# Editing a nanobody against a RidA family protein

The surface covered by this nanobody was mostly helical, with loops around its edges. It mixed acidic and polar side chains with a few hydrophobic ones, and belonged to a RidA family protein from the Bacteroidota/Chlorobiota group.

Target sequence: MKKIITTEAPIPAGHYSQAICCQGLVFVAGQLPLDPSTGKMIEGDVEAQVRQTIQNVESILLASNSGLDHVLKSTIYIPDISYWPEVNRVYGECFGDHKPARAVIPCGPLHYGAALEMEVIAREAIE

Starting nanobody: QVQLQESGGGLVQAGGSLRLSCAASGRTSIIHIVGWFRKAPGKEREFVAAINLNNGRTYYADSVKGRFAFSRDNAKNTVYLQMNSLKPEDTAVYYCVASRSRVLTNPKPSKFDYWGQGTQVTVSS

Backbone model:
């Protein structure tokens, strides 16, 4: 079992790892649209928050010998179902032709008033 | 590995134009963003511009918006940066950079895995 840490994604503010790797699988902790350099919530609309959140996920995956193309399952939490169309659009732009198994889940308010939180399960790249 | 080779630098008078080229070779399928940083004497490396190779989205530093523009030749794995209305403050070594990331929100040197050797651009007054 390997714990992942990178300064290219927000440093954990609580009792969790950015990711855990085990048996060729990568479990990425829920990511919020925080700026990795400041640890603060970005200023921006839903699109900007989706891009930052996916970038944080991607940074952790790259540090884990993985990448967006290796995501198996993605789970996205949104506090307002009206965000779904824009979240779906921007998510699709970021993942391109790769279509992970996905759930988008309406939830209550997220930390920092975030528009979304995202977690993924991926595989390590096969050399 | 990915190798980046810049060309097109040189000496130009203020108000003139130059076109930088960056040719990528090696495992180019793993890079998704190509761009440029510059380093002037006594200054830190500064982001100039980047392009997402998958969707064509471009990013420009405020100091170069409206003056610099990307184009590319996919058959040659080459991107071009057209630099117009050059100013003395554009004088720097320009580095082609590339990233394995598909998403770019805040361009920092650490987000770019591959760096070229640099090409000198000198703008005389």
């Amino acid at each position: 079992m390997k714990k992942i840490i990178t300064t290219e994604a927000p440093i954990p503010a609580g009792h969790y790892s950015q990711a855990i790797c085990c048996q060729g699988l990568v479990f990425v902790a829920g990511q919020l649209p925080l700026d990795p350099s400041t640890g603060k919530m970005i200023e921006g609309d839903v699109e900007a928050q989706v891009r930052q959140t996916i970038q944080n996920v991607e940074s952790i995956l790259l540090a884990s010998n993985s990448g967006l193309d290796h995501v198996l399952k993605s789970t996205i939490y949104i506090p307002d179902i009206s965000y779904w169309p824009e979240v779906n659009r921007v998510y699709g732009e970021c993942f391109g032709d790769h279509k992970p198994a996905r759930a988008v889940i309406p939830c209550g308010p997220l930390h920092y008033g975030a528009a979304l939180e995202m977690e993924v399960i991926a595989r390590e790249a096969i050399e | 590995q990915v190798q980046l080779q810049e060309s097109g630098g040189g000496l130009v008078q203020a108000g003139g134009s130059l076109r930088l080229s960056c040719a990528a070779s090696g495992r180019t399928s793993i890079i998704h963003i190509v761009g440029w940083f510059r380093k002037a004497p006594g200054k830190e490396r500064e982001f100039v511009a980047a392009i997402n190779l998958n969707n064509g989205r471009t990013y420009y530093a405020d100091s170069v918006k409206g003056r610099f523009a990307f184009s590319r030749d996919n058959a040659k794995n080459t991107v071009y940066l057209q630099m117009n209305s050059l100013k003395p403050e554009d004088t720097a070594v320009y580095y082609c950079v590339a990233s394995r990331s598909r998403v770019l929100t805040n361009p920092k040197p650490s987000k770019f895995d591959y760096w070229g050797q640099g090409t000198q651009v000198t703008v005389s007054s």

Residues are numbered sequentially along each chain, with no antibody numbering scheme. All structures, and all verdicts on whether binding rose, fell or held, were computed rather than measured.

The starting design, which served as the first lead, made most of its contacts through its third binding loop, CDR3. Every edit below was made in the binder, within CDR3 unless noted.

## 1. Arg102 to Ala, Leu104 to Pro, Thr105 to Asn

The binder's Arg102 formed a salt bridge with target Asp69, lay against Leu68 and hydrogen-bonded to Glu58 and Phe95. Leu104 grazed target Gln55, while Thr105 touched Arg51, Gln52 and Gln55.

Given these edits, the binder was predicted to bind far worse. No reliable pose emerged. Lost side-chain contacts or a proline-distorted loop could each have been responsible.

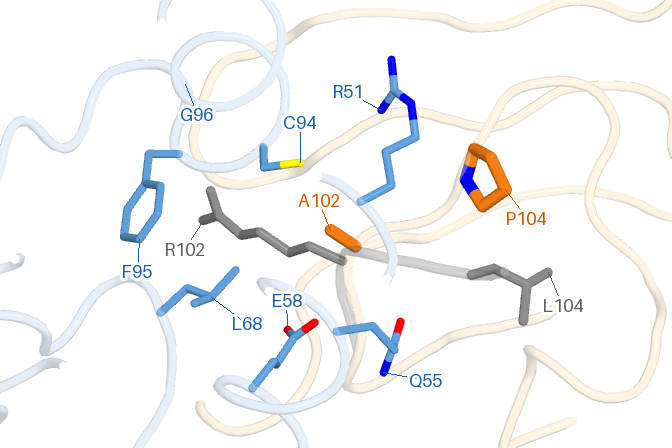
Arg102 to Ala and Leu104 to Pro near target Gln55, Glu58 and Leu68, with old side chains gray, new ones orange and target residues blue. Dashes in these pictures mark polar contacts in a single prediction; a bond that most other predictions lack is treated as absent in the text.

## 2. Lys111 to Arg

Lys111 paired with the charge of target Glu8 and hydrogen-bonded to its backbone and to Ser59.

One would expect this variant to bind more tightly, and it became the current lead. Arginine kept those interactions and also rested against Gln55, probably because its broad, flat tip could cover more surface while staying positive.

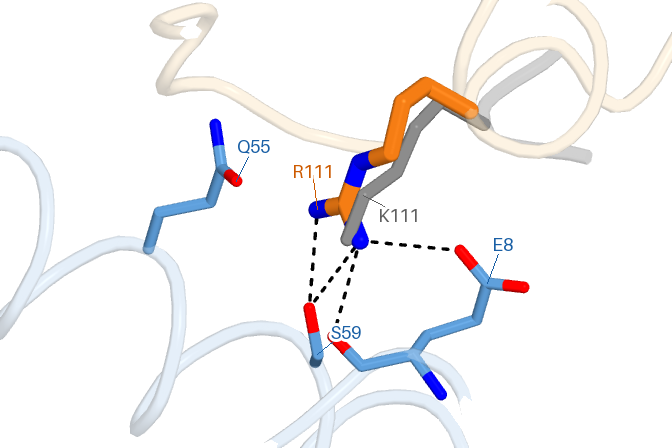
Lys111 to Arg with target Glu8, Gln55 and Ser59.

## 3. Ser101 to Arg, Arg102 to Ser, Ser110 to Arg

Ser101 only brushed target Glu58 and Leu62, Arg102 reached Leu68 and Asp69, and Ser110 hydrogen-bonded to Glu8.

The predicted change in binding was a large decrease. Both new arginines formed salt bridges with Glu8, but Ser102 reached neither Leu68 nor Asp69, and the binder's Arg111 lost Gln55 and Ser59. Crowding positive charges around one glutamate may have displaced better contacts, though no edit was isolated.

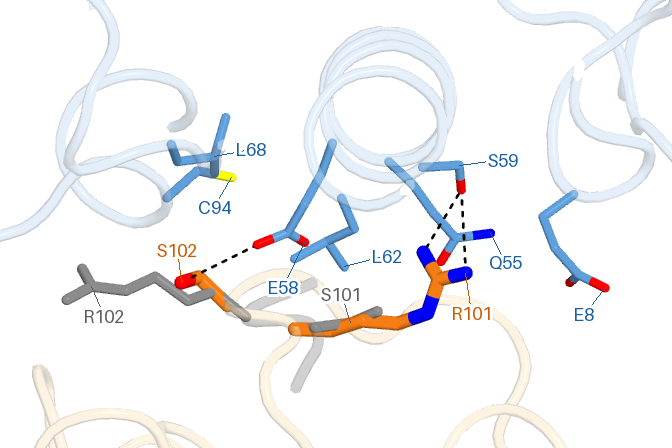
Ser101 to Arg and Arg102 to Ser with target Glu8, Glu58, Ser59 and Leu68.

## 4. Ser110 to Thr

Ser110 offered a hydrogen bond to target Glu8.

Against the current lead, this variant's computed binding was judged equivalent, so serine stayed. Threonine made the same bond, and its extra methyl group apparently added little.

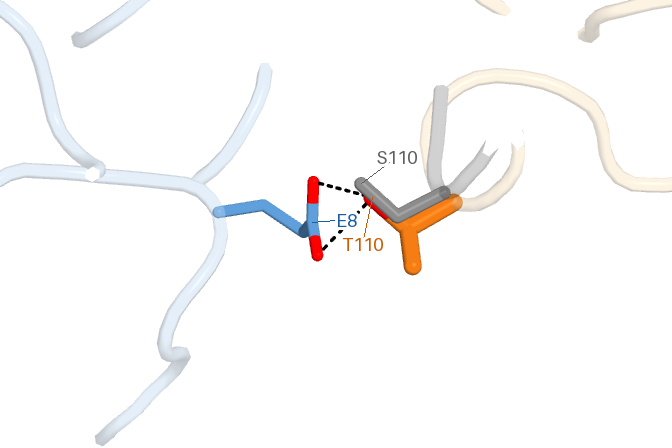
Ser110 to Thr beside target Glu8.

## 5. Ser101 to Asn, Lys108 to Gln, Arg111 to Ser

Ser101 skimmed target Glu58 and Leu62, and Lys108 skimmed Ser37. Arg111 engaged Glu8, Gln55 and Ser59.

With these edits, the model suggested, binding would be far weaker. The binder could not be placed with confidence. Losing the reach and charge of Arg111 was a plausible cause, but the other edits could have contributed.

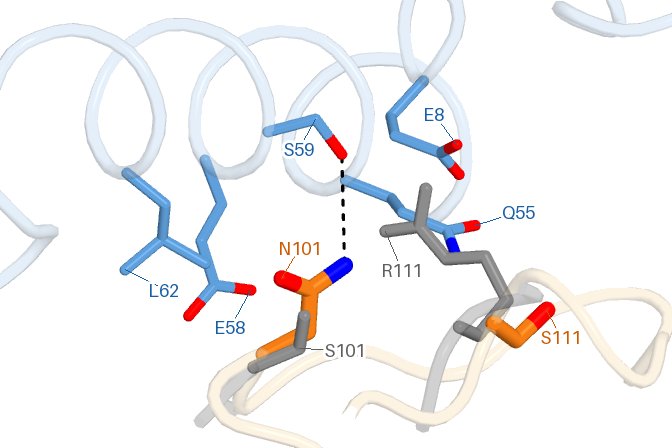
Arg111 to Ser and Ser101 to Asn with target Glu8, Gln55, Glu58 and Ser59.

## 6. Arg57 to Tyr, Ser101 to Pro, Asn106 to Thr

Arg57, in CDR2, formed salt bridges with target Glu47 and Glu93, although it also sat near the positive Arg51. Ser101 lay at the fringe of Glu58 and Leu62, and Asn106 at the fringe of Asp35 and Gln55.

This variant was expected to bind much more weakly, and its pose was uncertain. Tyrosine could not supply the salt bridges, and proline may have bent CDR3, but their effects could not be separated.

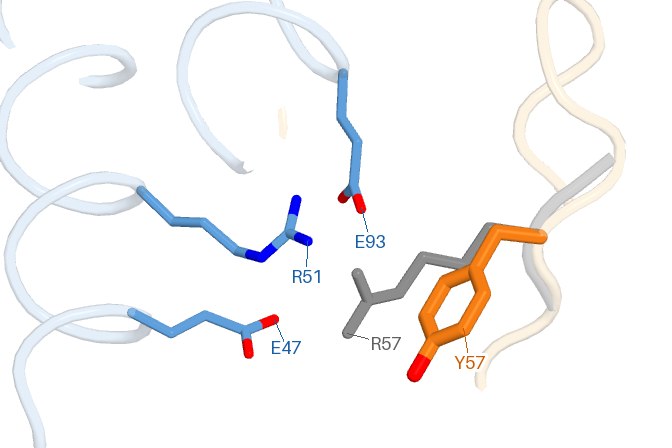
Arg57 to Tyr, overlaid on the earlier design's pose, with target Glu47, Arg51 and Glu93.

## 7. Ser101 to Met

The short Ser101 made only glancing contact with target Glu58 and Leu62.

The forecast was an increase in binding, making this the current lead. Methionine settled against Gln55, Glu58, Ser59 and Leu62. Its flexible, nonpolar chain likely filled space along the helix that serine had left open.

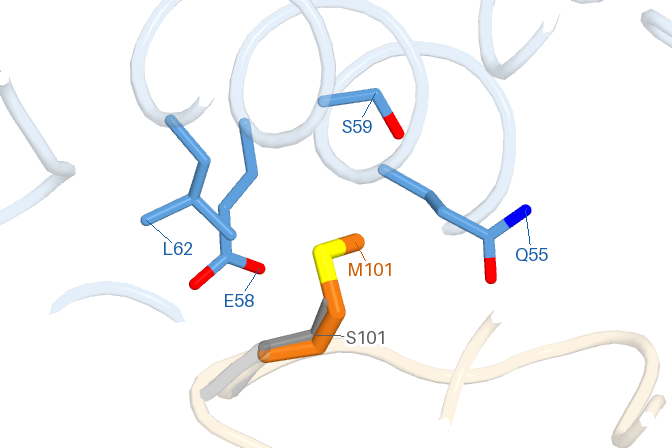
Ser101 to Met with target Gln55, Glu58, Ser59 and Leu62.

## 8. Val103 to Pro

Val103 nestled among target Arg51, Ile54, Gln55 and Cys94, and its backbone hydrogen-bonded to Glu58.

Its replacement was judged far worse in predicted binding, with no dependable pose. Proline lacks a backbone NH and restricts the chain's shape, so it may have disrupted both the hydrogen bond and the fit.

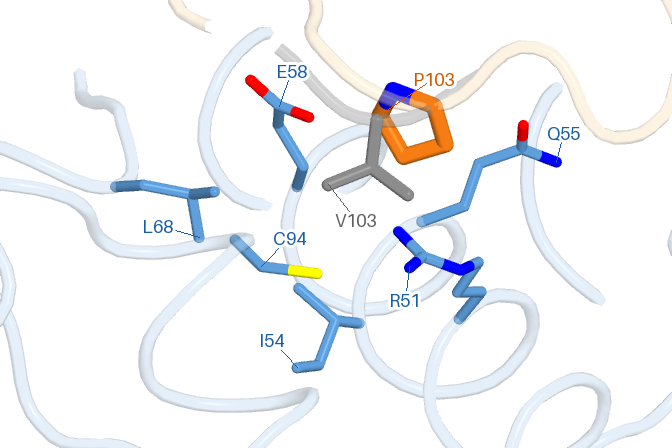
Val103 to Pro, overlaid on the earlier design's pose, with target Arg51, Ile54, Gln55, Glu58 and Cys94.

## 9. Arg102 to His

Arg102 lay against target Glu58 and Leu68, with a backbone hydrogen bond to Glu58 and a salt bridge to Asp69.

Given histidine here, the binder was predicted to bind about the same, and the edit was set aside. Histidine kept the packing and backbone bond, and its ring hydrogen-bonded to Glu58 and Asp69. Those bonds seemingly made up for the salt bridge.

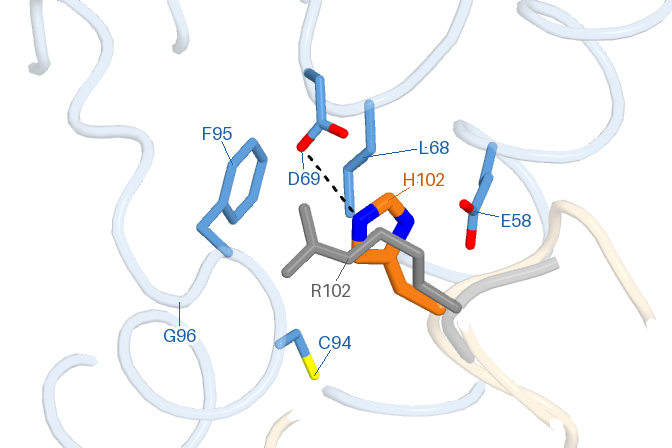
Arg102 to His with target Glu58, Leu68 and Asp69.

## 10. Ser110 to Thr

This edit returned, now alongside Met101. Ser110 still hydrogen-bonded to target Glu8.

One would expect the variant to bind about as tightly as the current lead, which stayed in place. Threonine again preserved the bond, suggesting that either hydroxyl served.

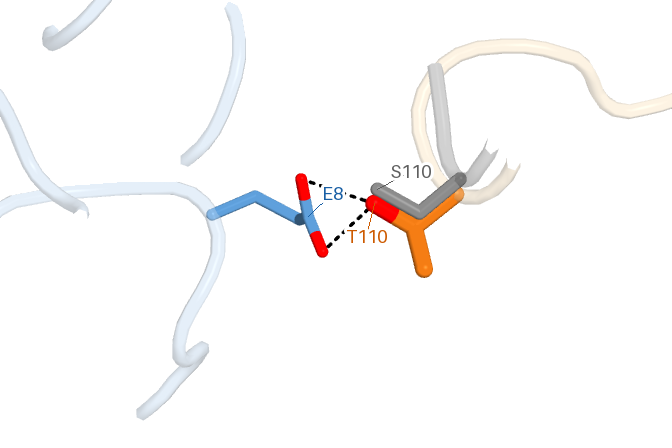
Ser110 to Thr with target Glu8.

## 11. Arg111 to Trp

Arg111 held target Glu8 through a salt bridge and a hydrogen bond to its backbone, and also contacted Gln55 and Ser59.

The computed effect was a decrease in binding. Tryptophan lay against Glu8 and Gln55 and hydrogen-bonded to Glu8, but the salt bridge and the Ser59 bond were gone. Bulk apparently could not replace a positive tip with several hydrogen-bond donors.

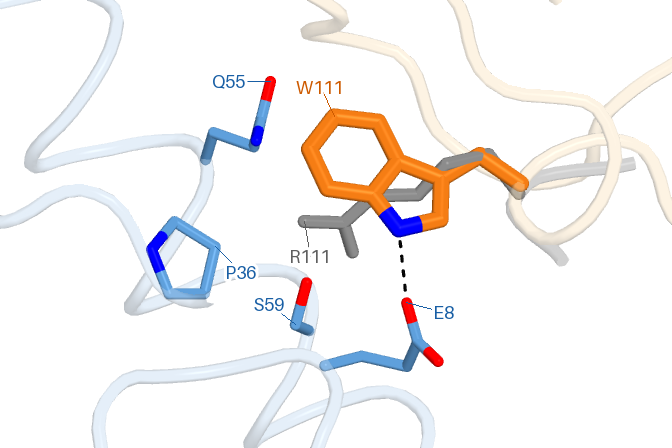
Arg111 to Trp with target Glu8, Pro36, Gln55 and Ser59.

## 12. Asn106 to Lys

Asn106 made only faint contact with target Gln55.

Modelled binding was judged level with the current lead, so asparagine remained. Lysine did gain a salt bridge with Asp35. Such pairs can be worth little at the edge of an interface, where water competes for both charges.

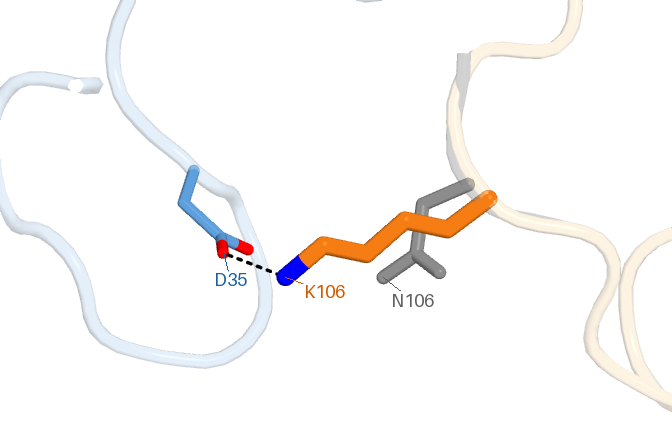
Asn106 to Lys beside target Asp35.

## 13. Arg102 to His, Thr105 to Val, Ser110 to Thr

Arg102 contacted target Glu58, Leu68 and Asp69, and Ser110 bonded to Glu8. Thr105 leaned on Arg51 and Gln55 and hydrogen-bonded to Gln52 and Gln55.

With all three edits, the binder was predicted to bind better, and it became the current lead. His102 and Thr110 made the same contacts as before. Val105 gave up threonine's side-chain hydrogen bonds, kept a backbone bond to Gln55, and packed against Arg51, Gln52 and Gln55.

The other two edits had been neutral alone, which pointed toward valine, perhaps because it suited the carbon stems of those target side chains. It was never tried alone, however, so a joint effect remained possible.

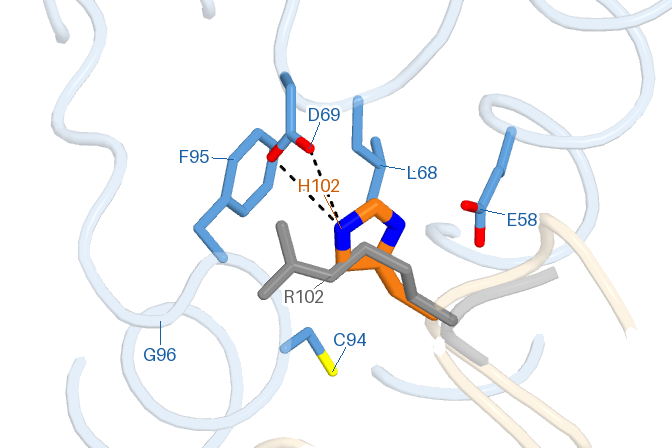
Arg102 to His with target Glu58, Leu68, Asp69 and Phe95.

## 14. Arg27 to Ser, Val103 to Ile, Thr110 to Ile

Arg27, in CDR1, formed a salt bridge with target Glu127. Val103 sat among Arg51, Ile54, Gln55 and Cys94, and Thr110 hydrogen-bonded to Glu8.

This variant was expected to bind more weakly. Ile103 kept valine's contacts, but Ser27 had no lasting partner and Ile110 merely rested on Glu8. The lost polar interactions were the likelier cause, though a tighter squeeze at position 103 could not be excluded.

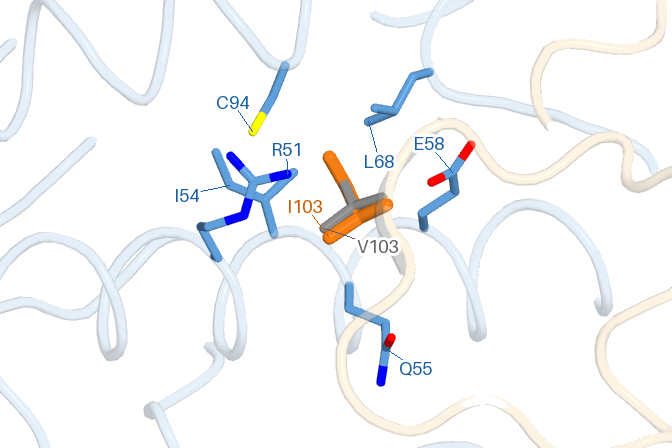
Val103 to Ile with target Arg51, Ile54, Gln55 and Cys94.

## 15. Pro109 to Glu

Pro109 had no persistent contact with the target.

The predicted change was a drop in binding. Glutamate placed a negative charge near target Asp35. The binder's Thr110 also lost its bond to Glu8, and Arg111 lost its bonds to the Glu8 backbone and Ser59. Repulsion, a looser loop or both may have shifted these neighbours.

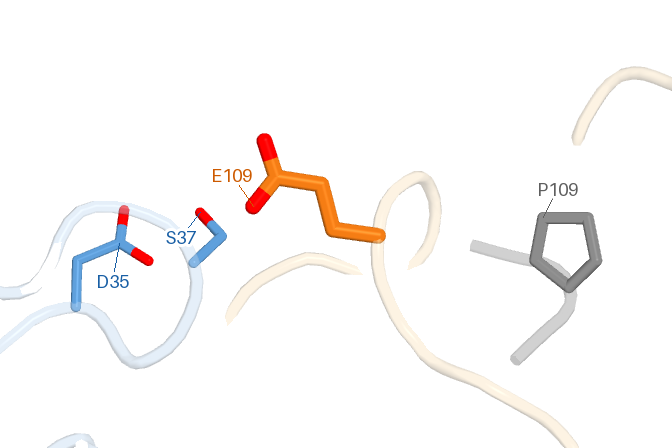
Pro109 to Glu, with the old binder overlaid on the new pose, near target Asp35 and Ser37.

## 16. Arg100 to Gly

Arg100 rested against target Leu62.

Compared with the current lead, predicted binding was judged far worse. Glycine lost Leu62 and only grazed Glu58. That lost packing hardly explained so large a fall, and glycine may also have made CDR3 too flexible.

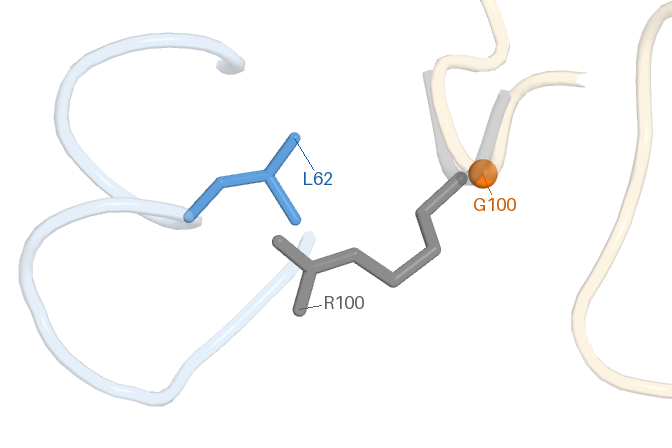
Arg100 to Gly beside target Leu62.

## The resulting design

Variant 13 was the best overall, carrying Ser101 to Met, Arg102 to His, Thr105 to Val, Ser110 to Thr and Lys111 to Arg. It was predicted to bind far better than the start, with moderate confidence in the modelled interface.

Final nanobody: QVQLQESGGGLVQAGGSLRLSCAASGRTSIIHIVGWFRKAPGKEREFVAAINLNNGRTYYADSVKGRFAFSRDNAKNTVYLQMNSLKPEDTAVYYCVASRMHVLVNPKPTRFDYWGQGTQVTVSS

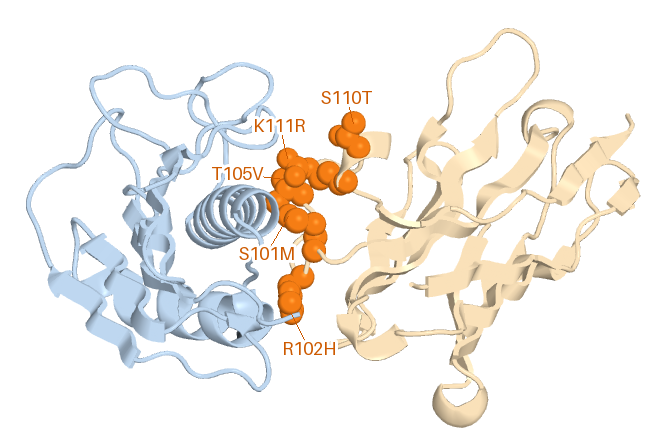
The final complex, with the target pale blue, the binder pale orange and side chains that differ from the start as orange spheres.

## What this target wants

The predictions favored CDR3 lying closely along the target helix from Arg51 to Leu62. That meant a flexible nonpolar side chain at binder position 101, valine with its backbone bond to Glu58 at 103, and probably valine at 105. Arg100 was worth keeping against Leu62, while either arginine or histidine at 102 could span Leu68 and Asp69.

Near target Glu8, they favored arginine at binder position 111, with serine or threonine at 110 and proline at 109. The binder's Arg27 and Arg57 met acidic partners, although neither was tested alone.

They argued against proline at 103, glycine at 100, tryptophan at 111 and glutamate at 109, near target Asp35. Extra salt bridges did not guarantee a predicted gain: the clearest improvements came from adding packing while preserving the existing polar contacts.